Researcher: How does the starting nanobody sit on its target, a LytTR family DNA-binding domain-containing protein from Bacillales? Both chains are numbered sequentially, without antibody numbering.

Target: MTVKTEDKTLFINPEDIDYIEGAEGKVNIHFNNESFKADYTLNELEEKLKVYGFYRCHRSYIINLQKVTEMITWSKNSYSIKIDGLENTFVPLSRNRVKEIQGYFNSHTVQFTEN

Starting nanobody: QVQLQESGGGLVQAGSSLRLACAATGSNFNIVTMGWYRQAPGKQRGMVAIIWGTGKITYADSVKGRFTISRDNAKNTVYLQMNSLKPEDTATYYCHARVATSGPGVIRISGYWGQGTQVTVSS

Modeller: Its CDR3 pairs backbone to backbone with the target strand from Thr69 to Thr73. CDR2 and nearby framework residues cover the target's Tyr52, Leu65, Gln66 and Tyr104, while CDR1 reaches Phe105, Asn106 and Phe112. None of these binders has been made or tested, so all structures and binding effects are predictions.

Researcher: Tell me what leucine in place of Arg98, with tryptophan in place of Gly105, does to predicted affinity.

Modeller: Lowers it sharply, leaving no reliable pose. In the baseline, these CDR3 residues hydrogen-bond to the target's backbone, Arg98 at Gln66 and Gly105 at Thr73. Either swap could be responsible.

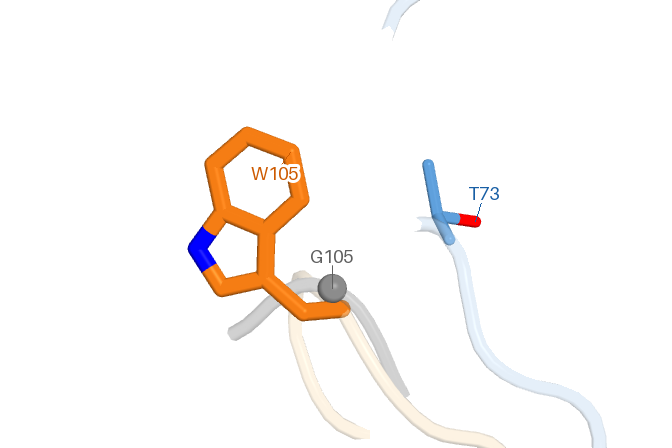
Tryptophan in place of Gly105 near the target's Thr73, with the old side chain gray, the new one orange and target residues blue. In every panel, a dashed line is a polar contact in that particular model; the discussion ignores those that don't recur across predictions.

Researcher: Any predicted binding penalty from asparagine in place of Val32?

Modeller: Yes, a penalty. This CDR1 position still lies against the target's Phe105 and Asn106 and now hydrogen-bonds to their backbone, but the binder's Lys56 loses its bond to target Tyr104. A nonpolar side chain may suit the neighbouring phenyl ring better.

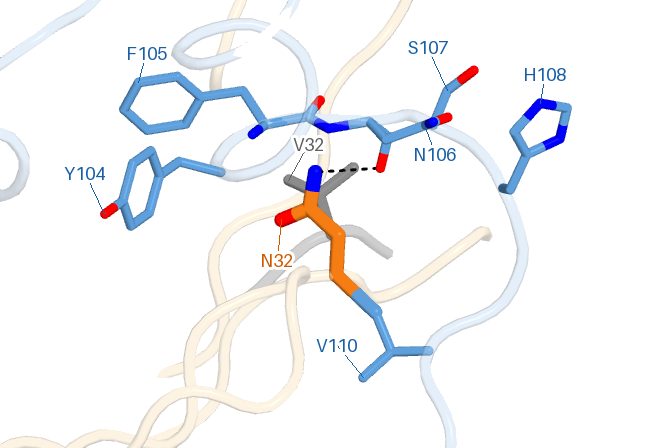
Asparagine in place of Val32, beside target residues including Phe105 and Asn106.

Researcher: Is the mutant with serine in place of Asn30 predicted to improve on the baseline?

Modeller: No, it's a step backward. Asn30, in CDR1, has no stable contact, and serine only grazes the target. Its neighbours gain backbone bonds to the target's His108 and Val110, while the binder's Thr58 leaves target Tyr52. These mixed changes don't clearly explain the loss.

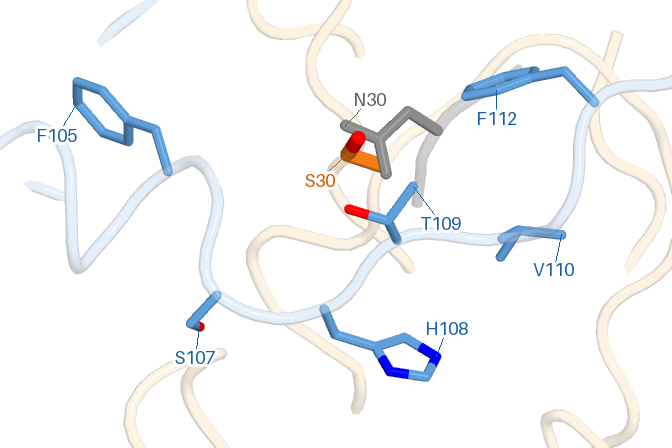
Serine in place of Asn30, near the target's Phe105, His108 and Val110.

Researcher: What does valine in place of Ile109 do to computed affinity?

Modeller: Nothing meaningful, so the baseline stays. Both residues make CDR3's backbone bond to the target's Thr69 and rest against Thr69 and Phe105. The extra carbon seems dispensable.

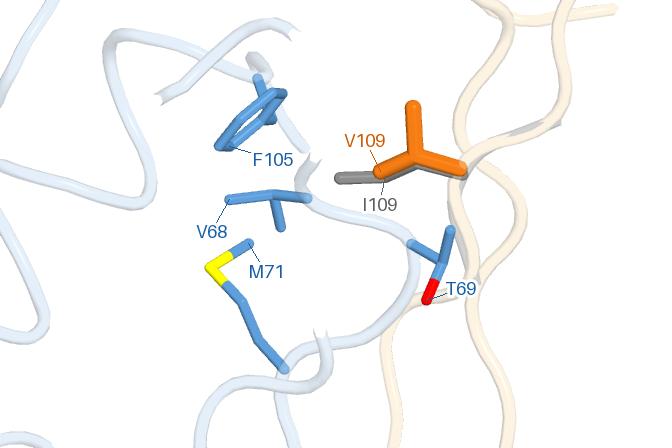
Valine in place of Ile109, beside the target's Thr69 and Phe105.

Researcher: Is predicted binding worse or better with isoleucine in place of Arg98?

Modeller: Much worse, with no dependable pose. Isoleucine cannot reproduce arginine's side-chain hydrogen bonding to the target's Gln66 backbone. That suggests a polar anchor, whose loss could also account for the leucine-containing mutant.

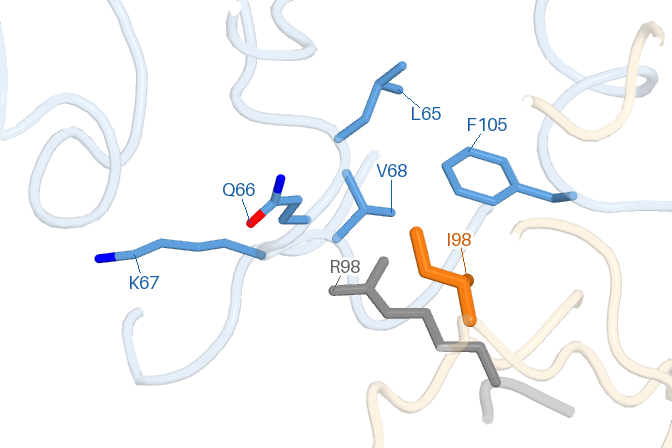
Isoleucine in place of Arg98, near the target's Leu65, Gln66 and Val68.

Researcher: Tell me what glutamine in place of Trp52 does to modelled affinity.

Modeller: Lowers it. This CDR2 tryptophan spans the target's Leu65, Gln66, Tyr104 and Phe105, whereas glutamine keeps only Tyr104. The binder's Tyr37 and Ile50 also lose contact with Gln66. This largely hydrophobic patch probably needs a ring to cover it.

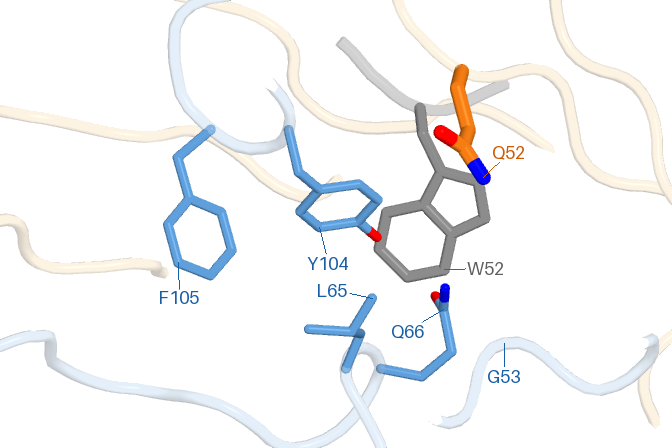
Glutamine in place of Trp52, with the target's Leu65, Gln66, Tyr104 and Phe105.

Researcher: Any expected penalty from glutamine in place of Asn30?

Modeller: Yes, there is one. The longer amide merely brushes the target's Asn106 and His108, and the binder's Lys56 loses its bond to Tyr104. Extra reach apparently buys nothing here.

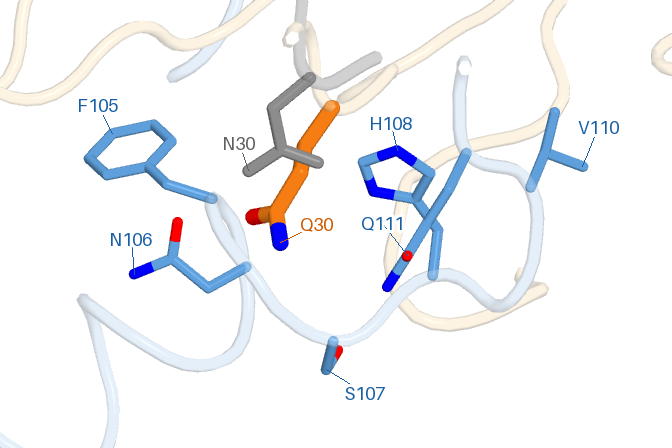
Glutamine in place of Asn30, near the target's Asn106 and His108.

Researcher: Is threonine in place of Ile50 a predicted improvement?

Modeller: Yes, and it becomes the baseline. Isoleucine at this CDR2 position only presses against the target's Gln66, while threonine hydrogen-bonds to it, plausibly a better match for an amide. The binder's Asn30 also gains a bond to the backbone of target Phe105, although Lys56 loses its bond to Tyr104.

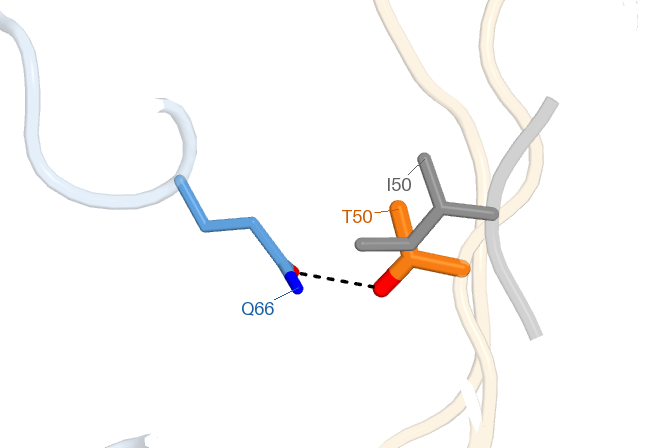
Threonine in place of Ile50, beside the target's Gln66.

Researcher: What does isoleucine in place of Arg108 do to predicted affinity?

Modeller: Lowers it. CDR3 loses its salt bridge to the target's Glu70, and isoleucine hardly reaches Thr69. The binder's Asn30 loses its new bond too. Charge pairing probably matters along this strand.

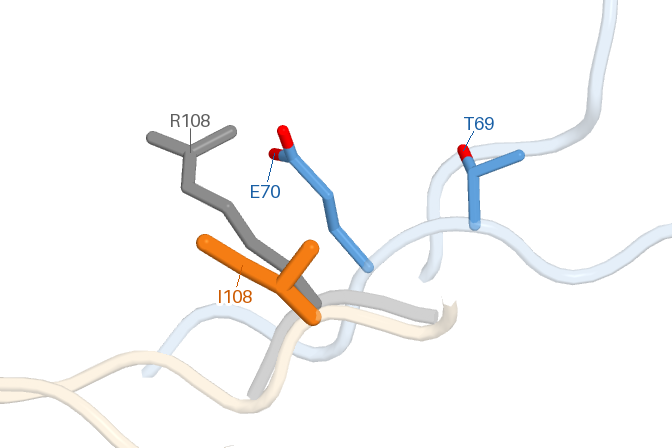
Isoleucine in place of Arg108, near the target's Thr69 and Glu70.

Researcher: Is modelled binding worse or better with tyrosine in place of Ile109?

Modeller: Far worse, and no credible pose emerges. Isoleucine nestles against the target's Val68, Thr69 and Phe105. Since valine is tolerated, the likely problem is a ring too bulky for that space.

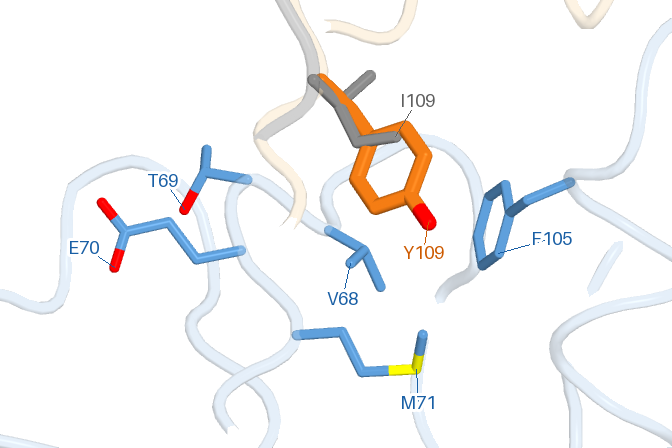
Tyrosine in place of Ile109, with the target's Val68, Thr69 and Phe105.

Researcher: Tell me what arginine in place of Asn30, with isoleucine in place of Thr54, does to computed affinity.

Modeller: Lowers it greatly. Arginine trades the bond to the target's Phe105 backbone for one to Asn106 and touches His108. In CDR2, isoleucine settles against target Tyr104 and Ser107, which threonine only skims in the baseline. The contacts don't explain so large a drop, and the swaps can't be separated.

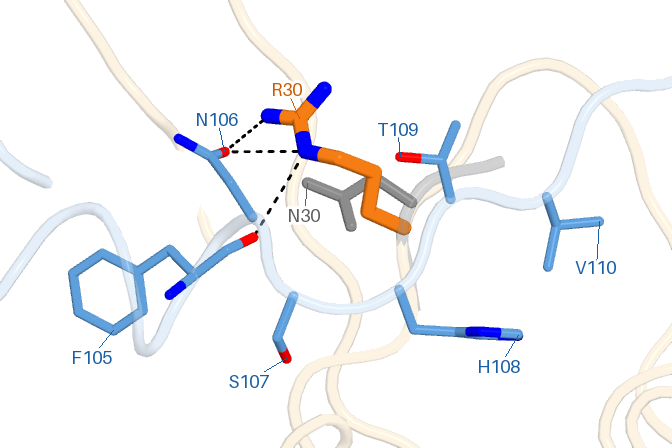
Arginine in place of Asn30, near the target's Phe105, Asn106 and His108.

Researcher: Any predicted penalty from serine in place of Thr58?

Modeller: Yes, a penalty. This CDR2 threonine leans on the target's Tyr52, whereas serine just grazes Val51. The missing methyl group probably supplies that contact with the ring.

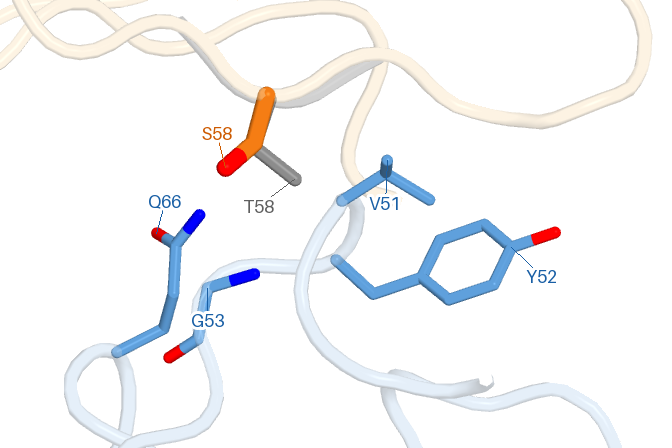
Serine in place of Thr58, near the target's Val51 and Tyr52.

Researcher: Is arginine in place of Ser27, with phenylalanine in place of Ile107, expected to beat the baseline?

Modeller: No, it's a large step backward, without a trustworthy pose. Ser27, in CDR1, has no lasting contact, while Ile107 lies against the target's Met71 and pairs with its backbone. A ring might disrupt that pairing, but neither swap is isolated.

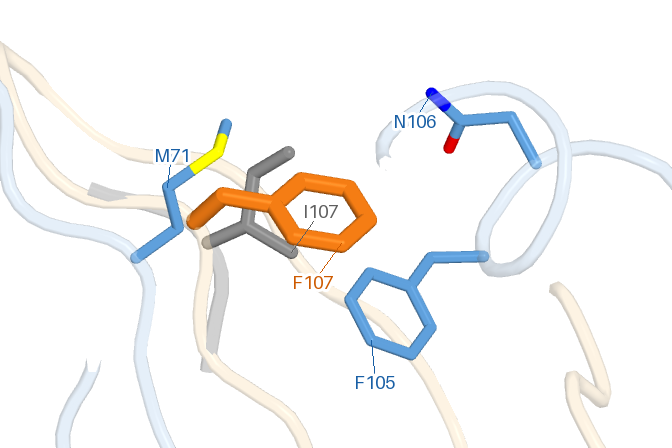
Phenylalanine in place of Ile107, near the target's Met71, Phe105 and Asn106.

Researcher: What does asparagine in place of Ile51 do to modelled affinity?

Modeller: Lowers it steeply. Neither residue holds a target contact, though the binder's Asn30 loses its bond to Phe105. Isoleucine here usually faces a nanobody's core, so a polar replacement may unsettle CDR2.

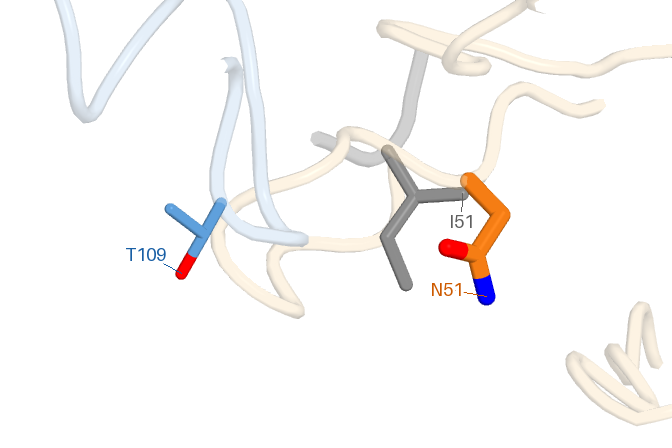
Asparagine in place of Ile51, with the target's Thr109.

Researcher: Is predicted binding worse or better with phenylalanine in place of Trp52 and asparagine in place of Gly53?

Modeller: Better, and both join the baseline. Phenylalanine keeps the target's Leu65 and Tyr104, exchanging Phe105 for Gln66. Asparagine hydrogen-bonds to the target's Asn106 backbone, where glycine only brushes Ser107 to Thr109. A smaller ring seems sufficient, but neither swap can take the credit alone.

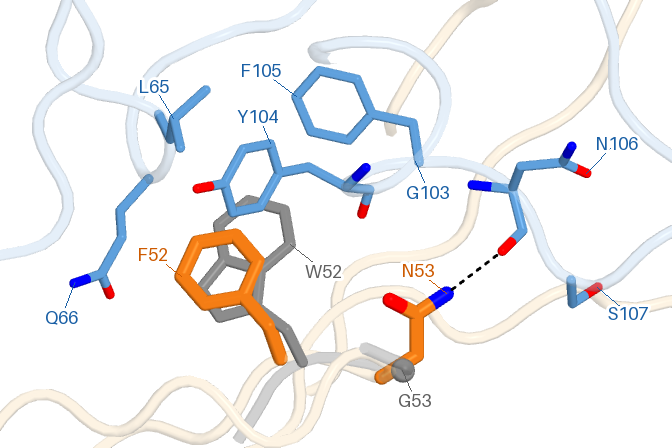
Phenylalanine in place of Trp52 and asparagine in place of Gly53, with the target's Leu65, Gln66, Tyr104 and Asn106.

Researcher: Tell me what valine in place of Thr58 does to expected affinity.

Modeller: Raises it, giving a new baseline. Both rest on the target's Tyr52, but valine has a methyl where threonine has a hydroxyl. Together with the serine result, that suggests the ring prefers a nonpolar partner.

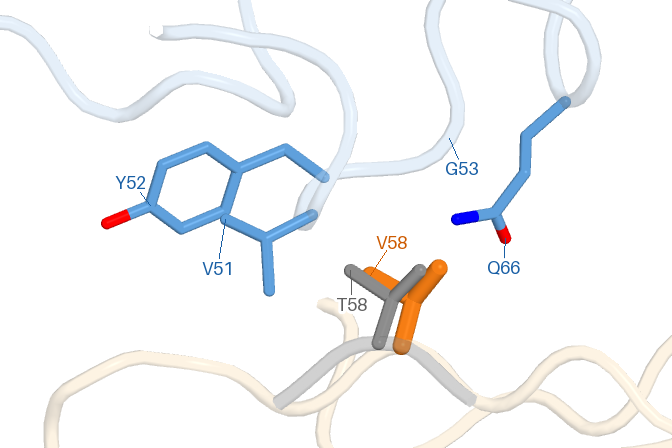
Valine in place of Thr58, beside the target's Tyr52.

Researcher: Any computed penalty from serine in place of Thr33?

Modeller: None, and no bonus either, so threonine stays. Neither residue at this CDR1 position keeps a contact with the target.

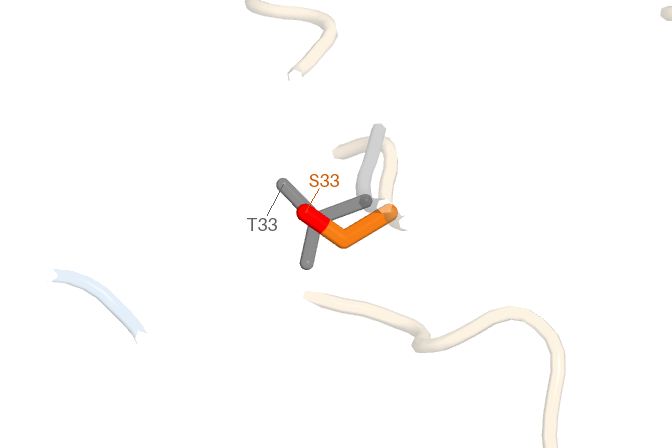
Serine in place of Thr33, with no target residue close enough to show.

Researcher: Is aspartate in place of Tyr59, with valine in place of Ile107, a predicted improvement?

Modeller: No, it's roughly equal, and neither is kept. Position 59, in CDR2, only skims the target's Tyr52 either way. Valine preserves both the side-chain contact and the backbone bond with target Met71.

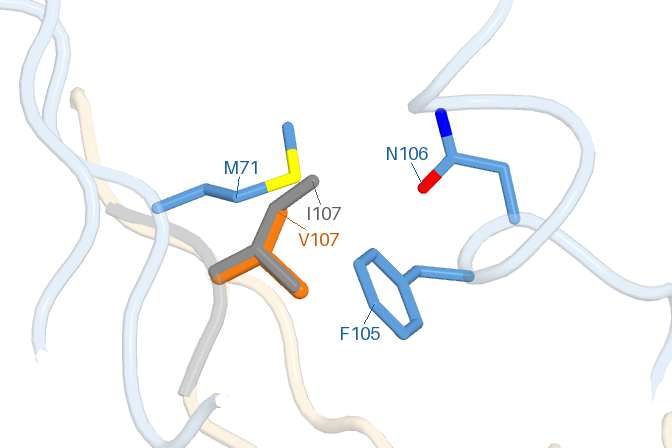
Valine in place of Ile107, near the target's Met71, Phe105 and Asn106.

Researcher: Which design comes out best overall?

Modeller: The one carrying Thr50, Phe52, Asn53 and Val58, all in CDR2. It is predicted to bind far better than the start, with a confidently modelled interface, although Asn53's hydrogen bond does not persist in that model.

Final nanobody: QVQLQESGGGLVQAGSSLRLACAATGSNFNIVTMGWYRQAPGKQRGMVATIFNTGKIVYADSVKGRFTISRDNAKNTVYLQMNSLKPEDTATYYCHARVATSGPGVIRISGYWGQGTQVTVSS

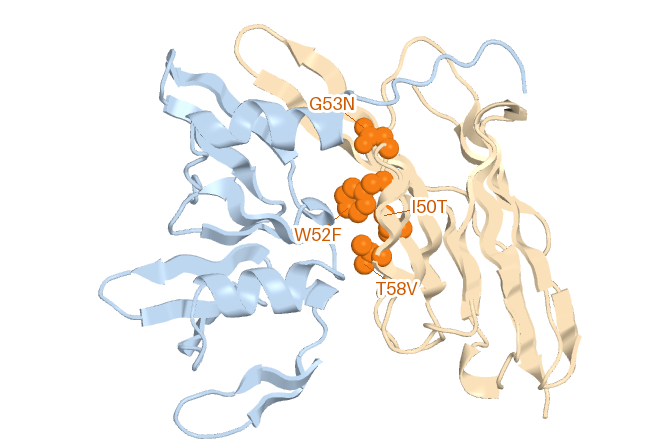
The final complex, with the target pale blue, the binder pale orange and side chains that differ from the start as orange spheres.

Researcher: What does this target want from a binder?

Modeller: The predictions favor a CDR3 paired with the target's Thr69 to Thr73 strand, with compact branched side chains at binder positions 107 and 109 and Arg108 opposite Glu70. Around the target's Gln66, they favor hydrogen bonding from Arg98 to the backbone and from a small polar residue at 50.

They also favor nonpolar cover for the target's hydrophobic residues: an aromatic at binder position 52 over Leu65 and Tyr104, valine at 58 against Tyr52, and valine at 32 against Phe105. Asn30 fares better than the replacements tried, and Ile51 appears to give support from within.

The swaps to avoid are those that strip away either CDR3 arginine, put a bulky ring at 109 or possibly 107, shrink 58 to serine, or make 32, 51 or 52 polar.